# Fitting a nanobody to a charged and greasy surface

How can a binder cover greasy side chains while satisfying the charges beside them? That is the problem posed by this site on a DUF4177 domain-containing protein from Thermus, where a helix and neighbouring strands mix acidic, basic and nonpolar groups. All structures and binding effects here are computed, not measured.

Target: MPWEYKVYPLPRDLALPKRKDQTPEQAVSQTIERLLNEMAVGGWEYYRTETVNVSELPGCLGSLLGQKEVTRSFNFIVFRRPRSSS

Starting nanobody: QVQLVESGGGVVQAGGSLRLSCAASGSLSNALAMAWYRQAPGNVRRLVAAIGIMLGDINYEDSVRGRFTISRDNAENTVSLQMNSLKPEDTAIYYCNVILYDSRTHQYSHSWGQGTQVTVSS

Predicted complex (target, then binder):
Amino acid sequence: MPWEYKVYPLPRDLALPKRKDQTPEQAVSQTIERLLNEMAVGGWEYYRTETVNVSELPGCLGSLLGQKEVTRSFNFIVFRRPRSSS
Amino acid sequence: QVQLVESGGGVVQAGGSLRLSCAASGSLSNALAMAWYRQAPGNVRRLVAAIGIMLGDINYEDSVRGRFTISRDNAENTVSLQMNSLKPEDTAIYYCNVILYDSRTHQYSHSWGQGTQVTVSS
Repeated sequence: MPWEYKVYPLPRDLALPKRKDQTPEQAVSQTIERLLNEMAVGGWEYYRTETVNVSELPGCLGSLLGQKEVTRSFNFIVFRRPRSSS
Repeated sequence: QVQLVESGGGVVQAGGSLRLSCAASGSLSNALAMAWYRQAPGNVRRLVAAIGIMLGDINYEDSVRGRFTISRDNAENTVSLQMNSLKPEDTAIYYCNVILYDSRTHQYSHSWGQGTQVTVSS
């Protein structure tokens, strides 16, 4: 089945509504639920979460100064829906 | 409670352009999306375009894709619909809408504007 996909960076800080009756975990889950339901408006379903690791090596001068490779992790959320076709 | 006021409707010749605007007042803390719907005579109200609040995801009805552009001004809580290359089939009452979601009850609701008439003459 042909699919179309959309990819968004997952927010690093899930801004939490301040409520007396919420734990932080409950606030995060409600925020994720709203995000999923926002995408559902367009017929998009959650597919998976991806982590992409990117390594950056120091240049010639950086190596001479003792700098080391730096790895960064980026989290993405992937949505999909069936393509419109005849 | 969210209140919506549309503007920008009118009469235009085929091939022309119009820009609709909608100002939202009240709390948008439960809002998932802002949208434009339209209703032609004798038909049901149908989604034209939507823009998500959190991710900014944009969706169009197939018949308007490439001709209409939805945009949102976060600072002023307004949503606009730029309508280019208008056709007589685009004639309808256009409604501004906010789609709301209550995470406690897991229920959707809508707030609607009063509607603005768009008429495209040949």

Numbering runs sequentially along each chain, not by an antibody scheme. Each variant is made from and compared with the incumbent, the best design so far.

## 1. L55Y and D57A

Q: In CDR2, L55 packs against target Y8, L35 and M39, while D57 pairs with target K6 and hydrogen-bonds to Y8. What do L55Y and D57A do to the strength of the complex?

A: They are predicted to weaken it. No reliable pose emerges. Added bulk or the missing carboxylate could be responsible.

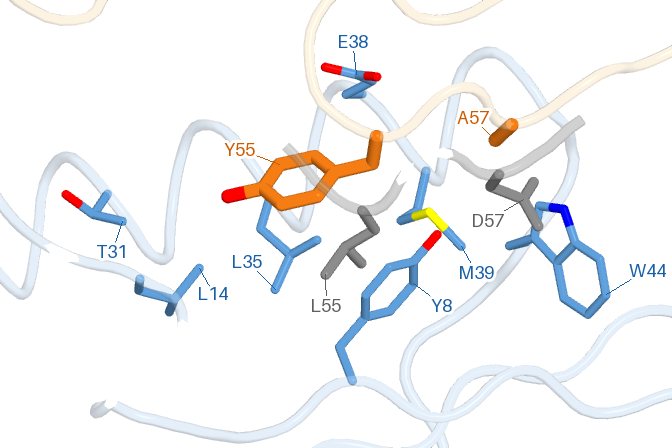
L55Y and D57A near target Y8, L35 and M39, with old side chains gray, new ones orange and target residues blue. Throughout, dashed lines are the polar contacts of just the one model drawn; the discussion ignores those that don't recur across predictions.

## 2. Q107E and Y108R

Q: In CDR3, Q107 has no steady contact, and Y108 packs against and hydrogen-bonds to target N37. Good or bad for binding: Q107E with Y108R?

A: Good, by prediction, and this variant becomes the incumbent. E107 makes no lasting contact and R108 only grazes target A40 and V41, leaving the gain unexplained.

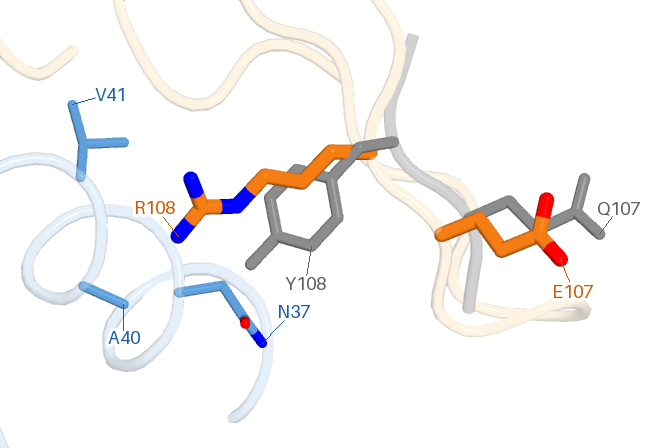
Y108R and Q107E with target N37, A40 and V41.

## 3. M54W and N59E

Q: In CDR2, M54 rests on target R34 and L35, and N59 hydrogen-bonds to target W44. Do M54W and N59E hurt binding?

A: Yes, modelled binding suffers. E59 gains salt bridges to target K6 and R81, and W54 keeps methionine's partners, but binder A31 and L32 lose contact with target R34. The bulky indole may displace CDR1.

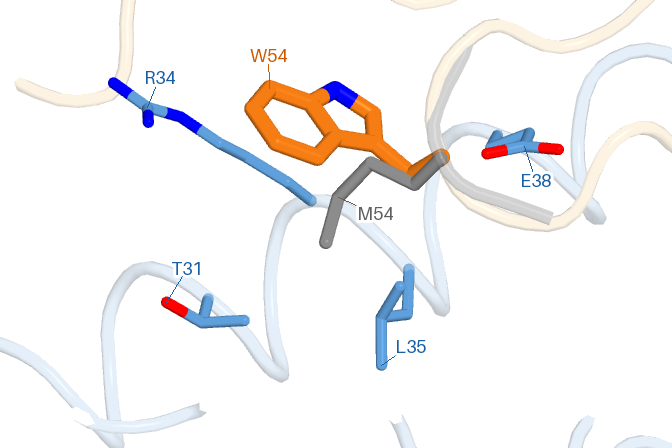
M54W with target R34, L35 and E38.

## 4. L55I and S103A

Q: L55 sits against target Y8, L35, E38 and M39, and CDR3's S103 touches target Q30. Does binding survive L55I and S103A intact?

A: Yes, it is predicted to hold, and the incumbent stays. A103 loses target Q30, while I55 still packs on target Y8 and L35, probably enough for a similarly sized hydrocarbon.

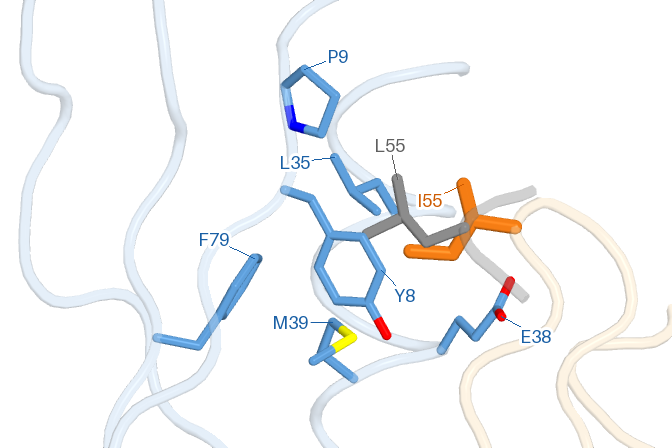
L55I with target Y8, L35 and M39.

## 5. A33V and R108Y

Q: CDR1's A33 has no steady contact, and R108 brushes target A40 and V41. What do A33V and R108Y do to the complex's strength?

A: Nothing notable in the model, so neither is kept. V33 reaches target V41. Y108 regains its hydrogen bond to target N37 as binder Y101 loses its own, perhaps an even trade.

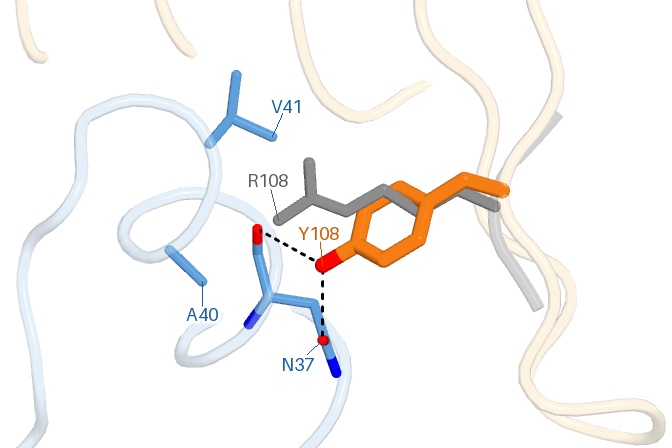
R108Y with target N37, A40 and V41.

## 6. G52R and R108V

Q: CDR2's G52 lightly touches target E38, as R108 does target A40 and V41. Good or bad for binding: G52R with R108V?

A: Very bad, by prediction, with no dependable pose. Arginine might seem to suit a nearby glutamate, but it may not fit where glycine sat. The valine's share is unknown.

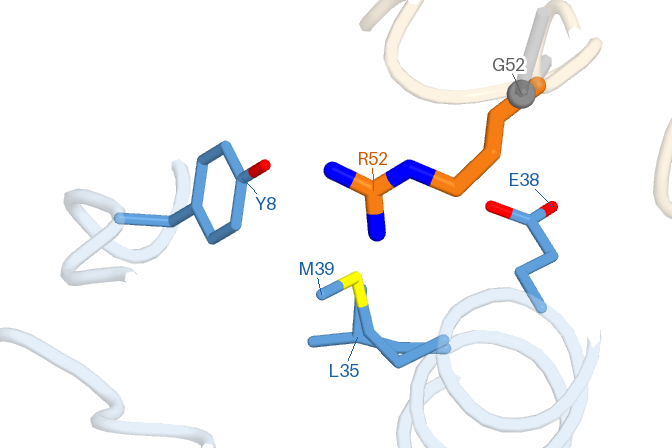
G52R with target L35, E38 and M39.

## 7. L55Y and R108N

Q: L55 occupies the patch around target Y8, L35 and M39, while R108 skims target A40 and V41. Do L55Y and R108N hurt binding?

A: Yes, predicted binding falls. Y55 hydrogen-bonds to the backbone of target P9, but binder G56 loses its bond to target E38, and N108 finds no partner. Both tyrosine-55 variants fare worse, suggesting the ring fits poorly.

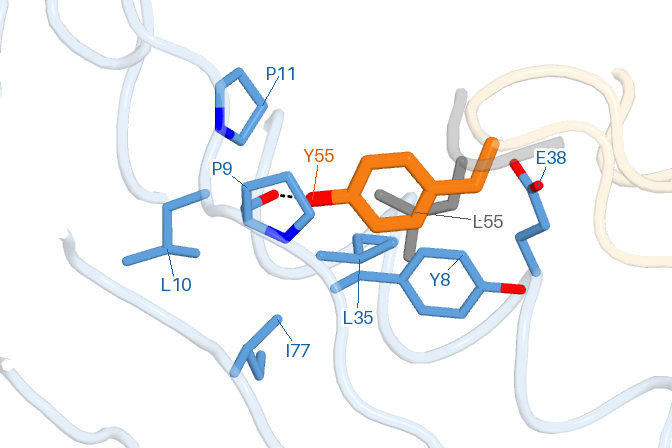
L55Y with target Y8, P9, L35 and E38.

## 8. N30L and L55A

Q: CDR1's N30 just reaches target R34, and L55 covers target Y8, L35 and M39. Does binding survive N30L and L55A intact?

A: No, it is expected to weaken. L30 adds no real contact, A55 packs only on target Y8, and binder D57 loses hold of that same tyrosine. Alanine probably leaves the greasy patch underfilled.

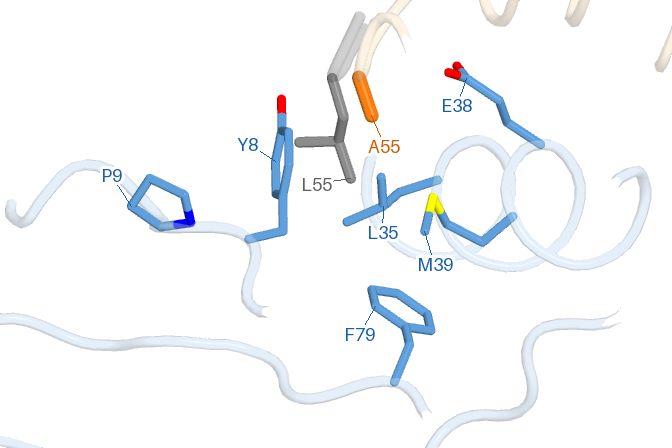
L55A with target Y8, L35 and M39.

## 9. L55I and I58V

Q: Near L55 and its nonpolar partners, I58 makes faint contact with target K6. What do L55I and I58V do to the complex's strength?

A: Little, computationally, and the incumbent stands. I55 packs on target Y8, L35 and M39, again standing in for leucine. V58 bonds to target K6 through its backbone, which needs no particular side chain.

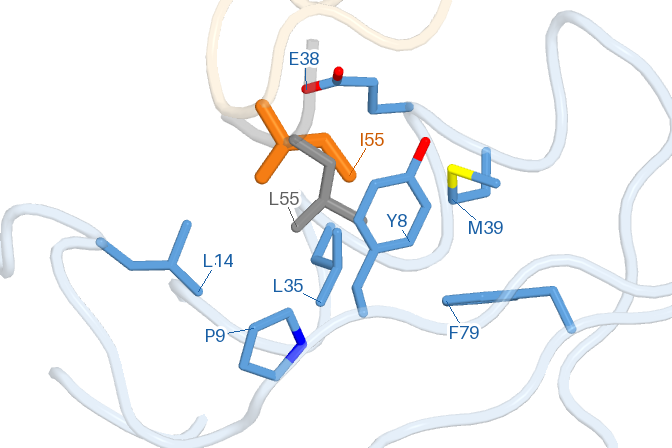
L55I with target Y8, L35, M39 and F79.

## 10. I53V and R108G

Q: CDR2's I53 grazes target E38, and R108 grazes target A40 and V41. Good or bad for binding: I53V with R108G?

A: Neither, in the prediction, so nothing carries forward. V53 remains marginal and G108 has no steady contact. Arginine at 108 appears dispensable, which points toward G52R as the trouble in variant 6.

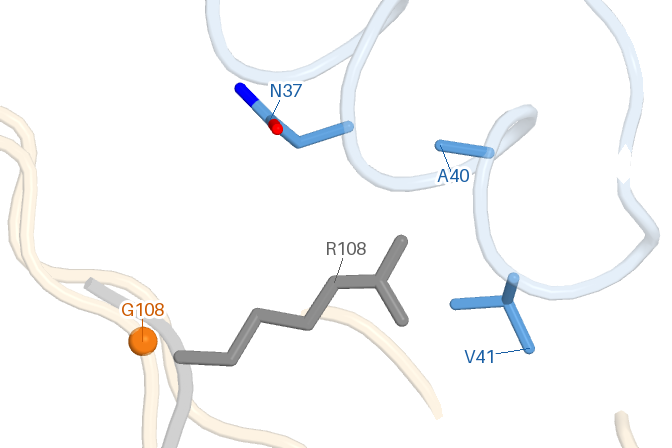
R108G with target N37, A40 and V41.

## 11. E107Q and H110N

Q: Neither E107 nor H110 in CDR3 steadily touches the target. Do E107Q and H110N hurt binding?

A: No, predicted binding is essentially unchanged, and the incumbent remains. Both replacements also stay clear of the target, which likely explains the indifference.

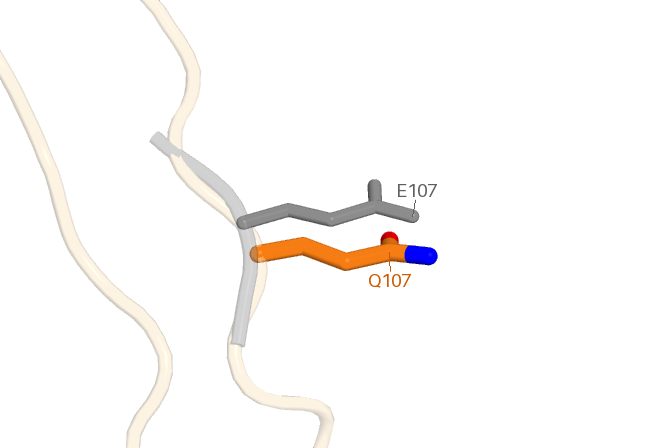
E107Q, with no target residue close enough to draw.

## 12. D57R and I99V

Q: D57 forms a salt bridge with target K6 and a hydrogen bond to Y8, while CDR3's I99 packs against target V41. Does binding survive D57R and I99V intact?

A: No, it weakens sharply in the model, which finds no convincing pose. Arginine would put positive charge beside target K6, a plausible cause, though the shorter valine may contribute.

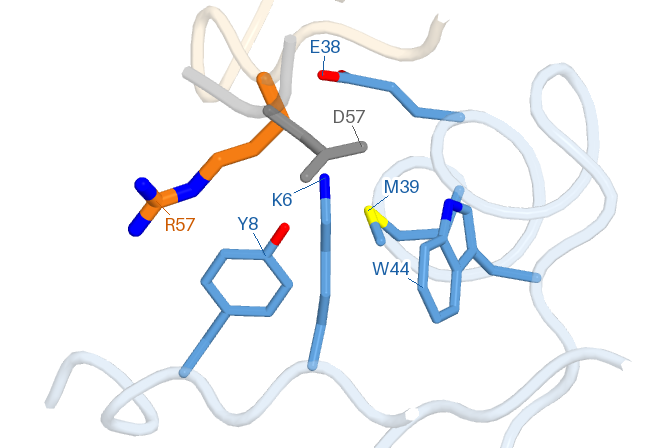
D57R with target K6, Y8 and M39.

## 13. M54I and S103M

Q: M54 lies against target R34 and L35, and S103 against target Q30. What do M54I and S103M do to the complex's strength?

A: They are predicted to strengthen it, giving a new incumbent. I54 keeps methionine's contacts, M103 spans target Q30 and E33, and binder L55 reaches target F79. Closer packing may be the reason, though neither edit is tested alone.

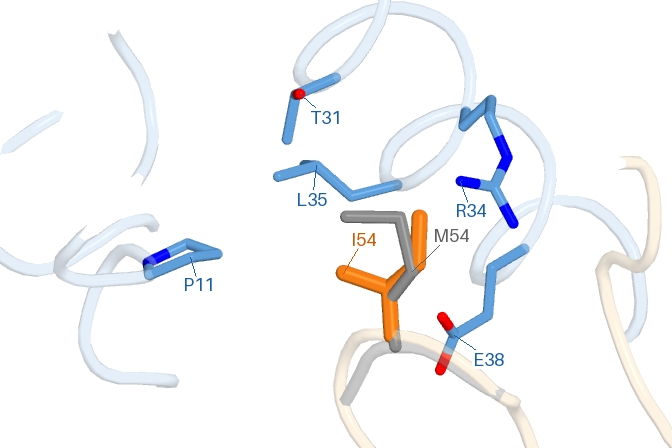
M54I with target R34, L35 and E38.

## 14. N30S, A33V, N59E and H106R

Q: N30 brushes target R34, and A33 has no steady partner. N59 lies loosely by target K6, G42, W44 and R81, and CDR3's H106 hydrogen-bonds to target E33. Good or bad for binding: N30S, A33V, N59E and H106R together?

A: Good, as modelled, and all four join the incumbent. E59 forms salt bridges with target K6 and R81 and hydrogen-bonds to W44, while R106 pairs with target E33. V33 packs on target V41, and S30 stays peripheral. Matched charges probably help, but no single edit can claim the gain. E59's presence here does cast suspicion on the tryptophan in variant 3.

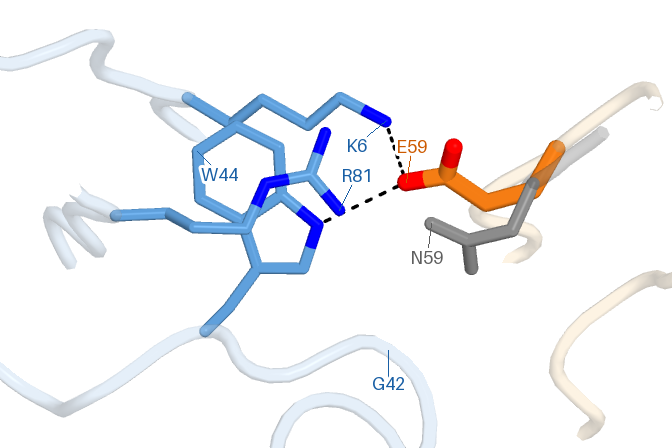
N59E with target K6, W44 and R81.

## 15. L32R and I54Y

Q: CDR1's L32 packs against target R34, N37 and E38, and I54 against target R34 and L35. Do L32R and I54Y hurt binding?

A: Yes, severely, by prediction, and no trustworthy pose results. R32 could repel target R34, and tyrosine at 54 may crowd the helix, as tryptophan seemed to.

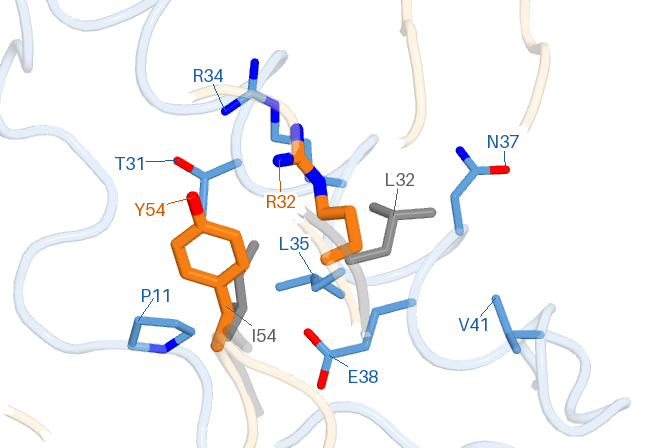
L32R and I54Y overlaid on the incumbent's pose, with target R34, L35, N37 and E38.

## 16. S30L and I99E

Q: S30 hardly contacts target R34, while I99 rests on target V41. Does binding survive S30L and I99E intact?

A: No, predicted binding drops steeply, and the pose is uncertain. Pressing a carboxylate against valine is likely costly, although leucine at 30 also appears in the weaker variant 8.

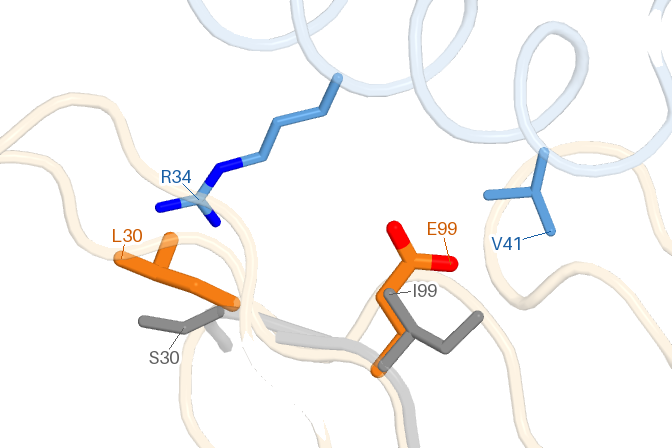
S30L and I99E overlaid on the incumbent's pose, with target R34 and V41.

## What this target wants

The best design is variant 14, carrying N30S, A33V, M54I, N59E, S103M, H106R, Q107E and Y108R. It is predicted to bind far better than the start, with a moderately confident interface.

Final nanobody: QVQLVESGGGVVQAGGSLRLSCAASGSLSSALVMAWYRQAPGNVRRLVAAIGIILGDIEYEDSVRGRFTISRDNAENTVSLQMNSLKPEDTAIYYCNVILYDMRTRERSHSWGQGTQVTVSS

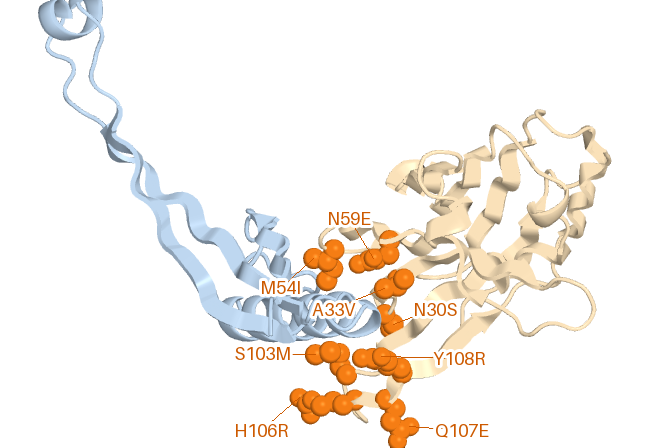
The final complex, with the target pale blue, the binder pale orange and side chains differing from the start as orange spheres.

The predictions favor a CDR2 whose backbone, from 53 to 56, hydrogen-bonds to target E38. Its side chains should be medium-sized and nonpolar at 54, against target R34 and L35, and at 55, where leucine or isoleucine covers target Y8, L35 and M39.

Around that core, they favor acids at binder 57 and 59 facing target K6 and R81, and arginine at 106 facing target E33. Binder L32, Y101 and M103 lie along the helix, while V33 and I99 cover target V41. Binder positions 107, 108 and 110 seem more forgiving.

Because edits came in groups, the cautions are inferences: avoid aromatic rings at 54 and 55, alanine at 55, leucine at 30, arginine at 32, 52 or 57, and an acid at 99.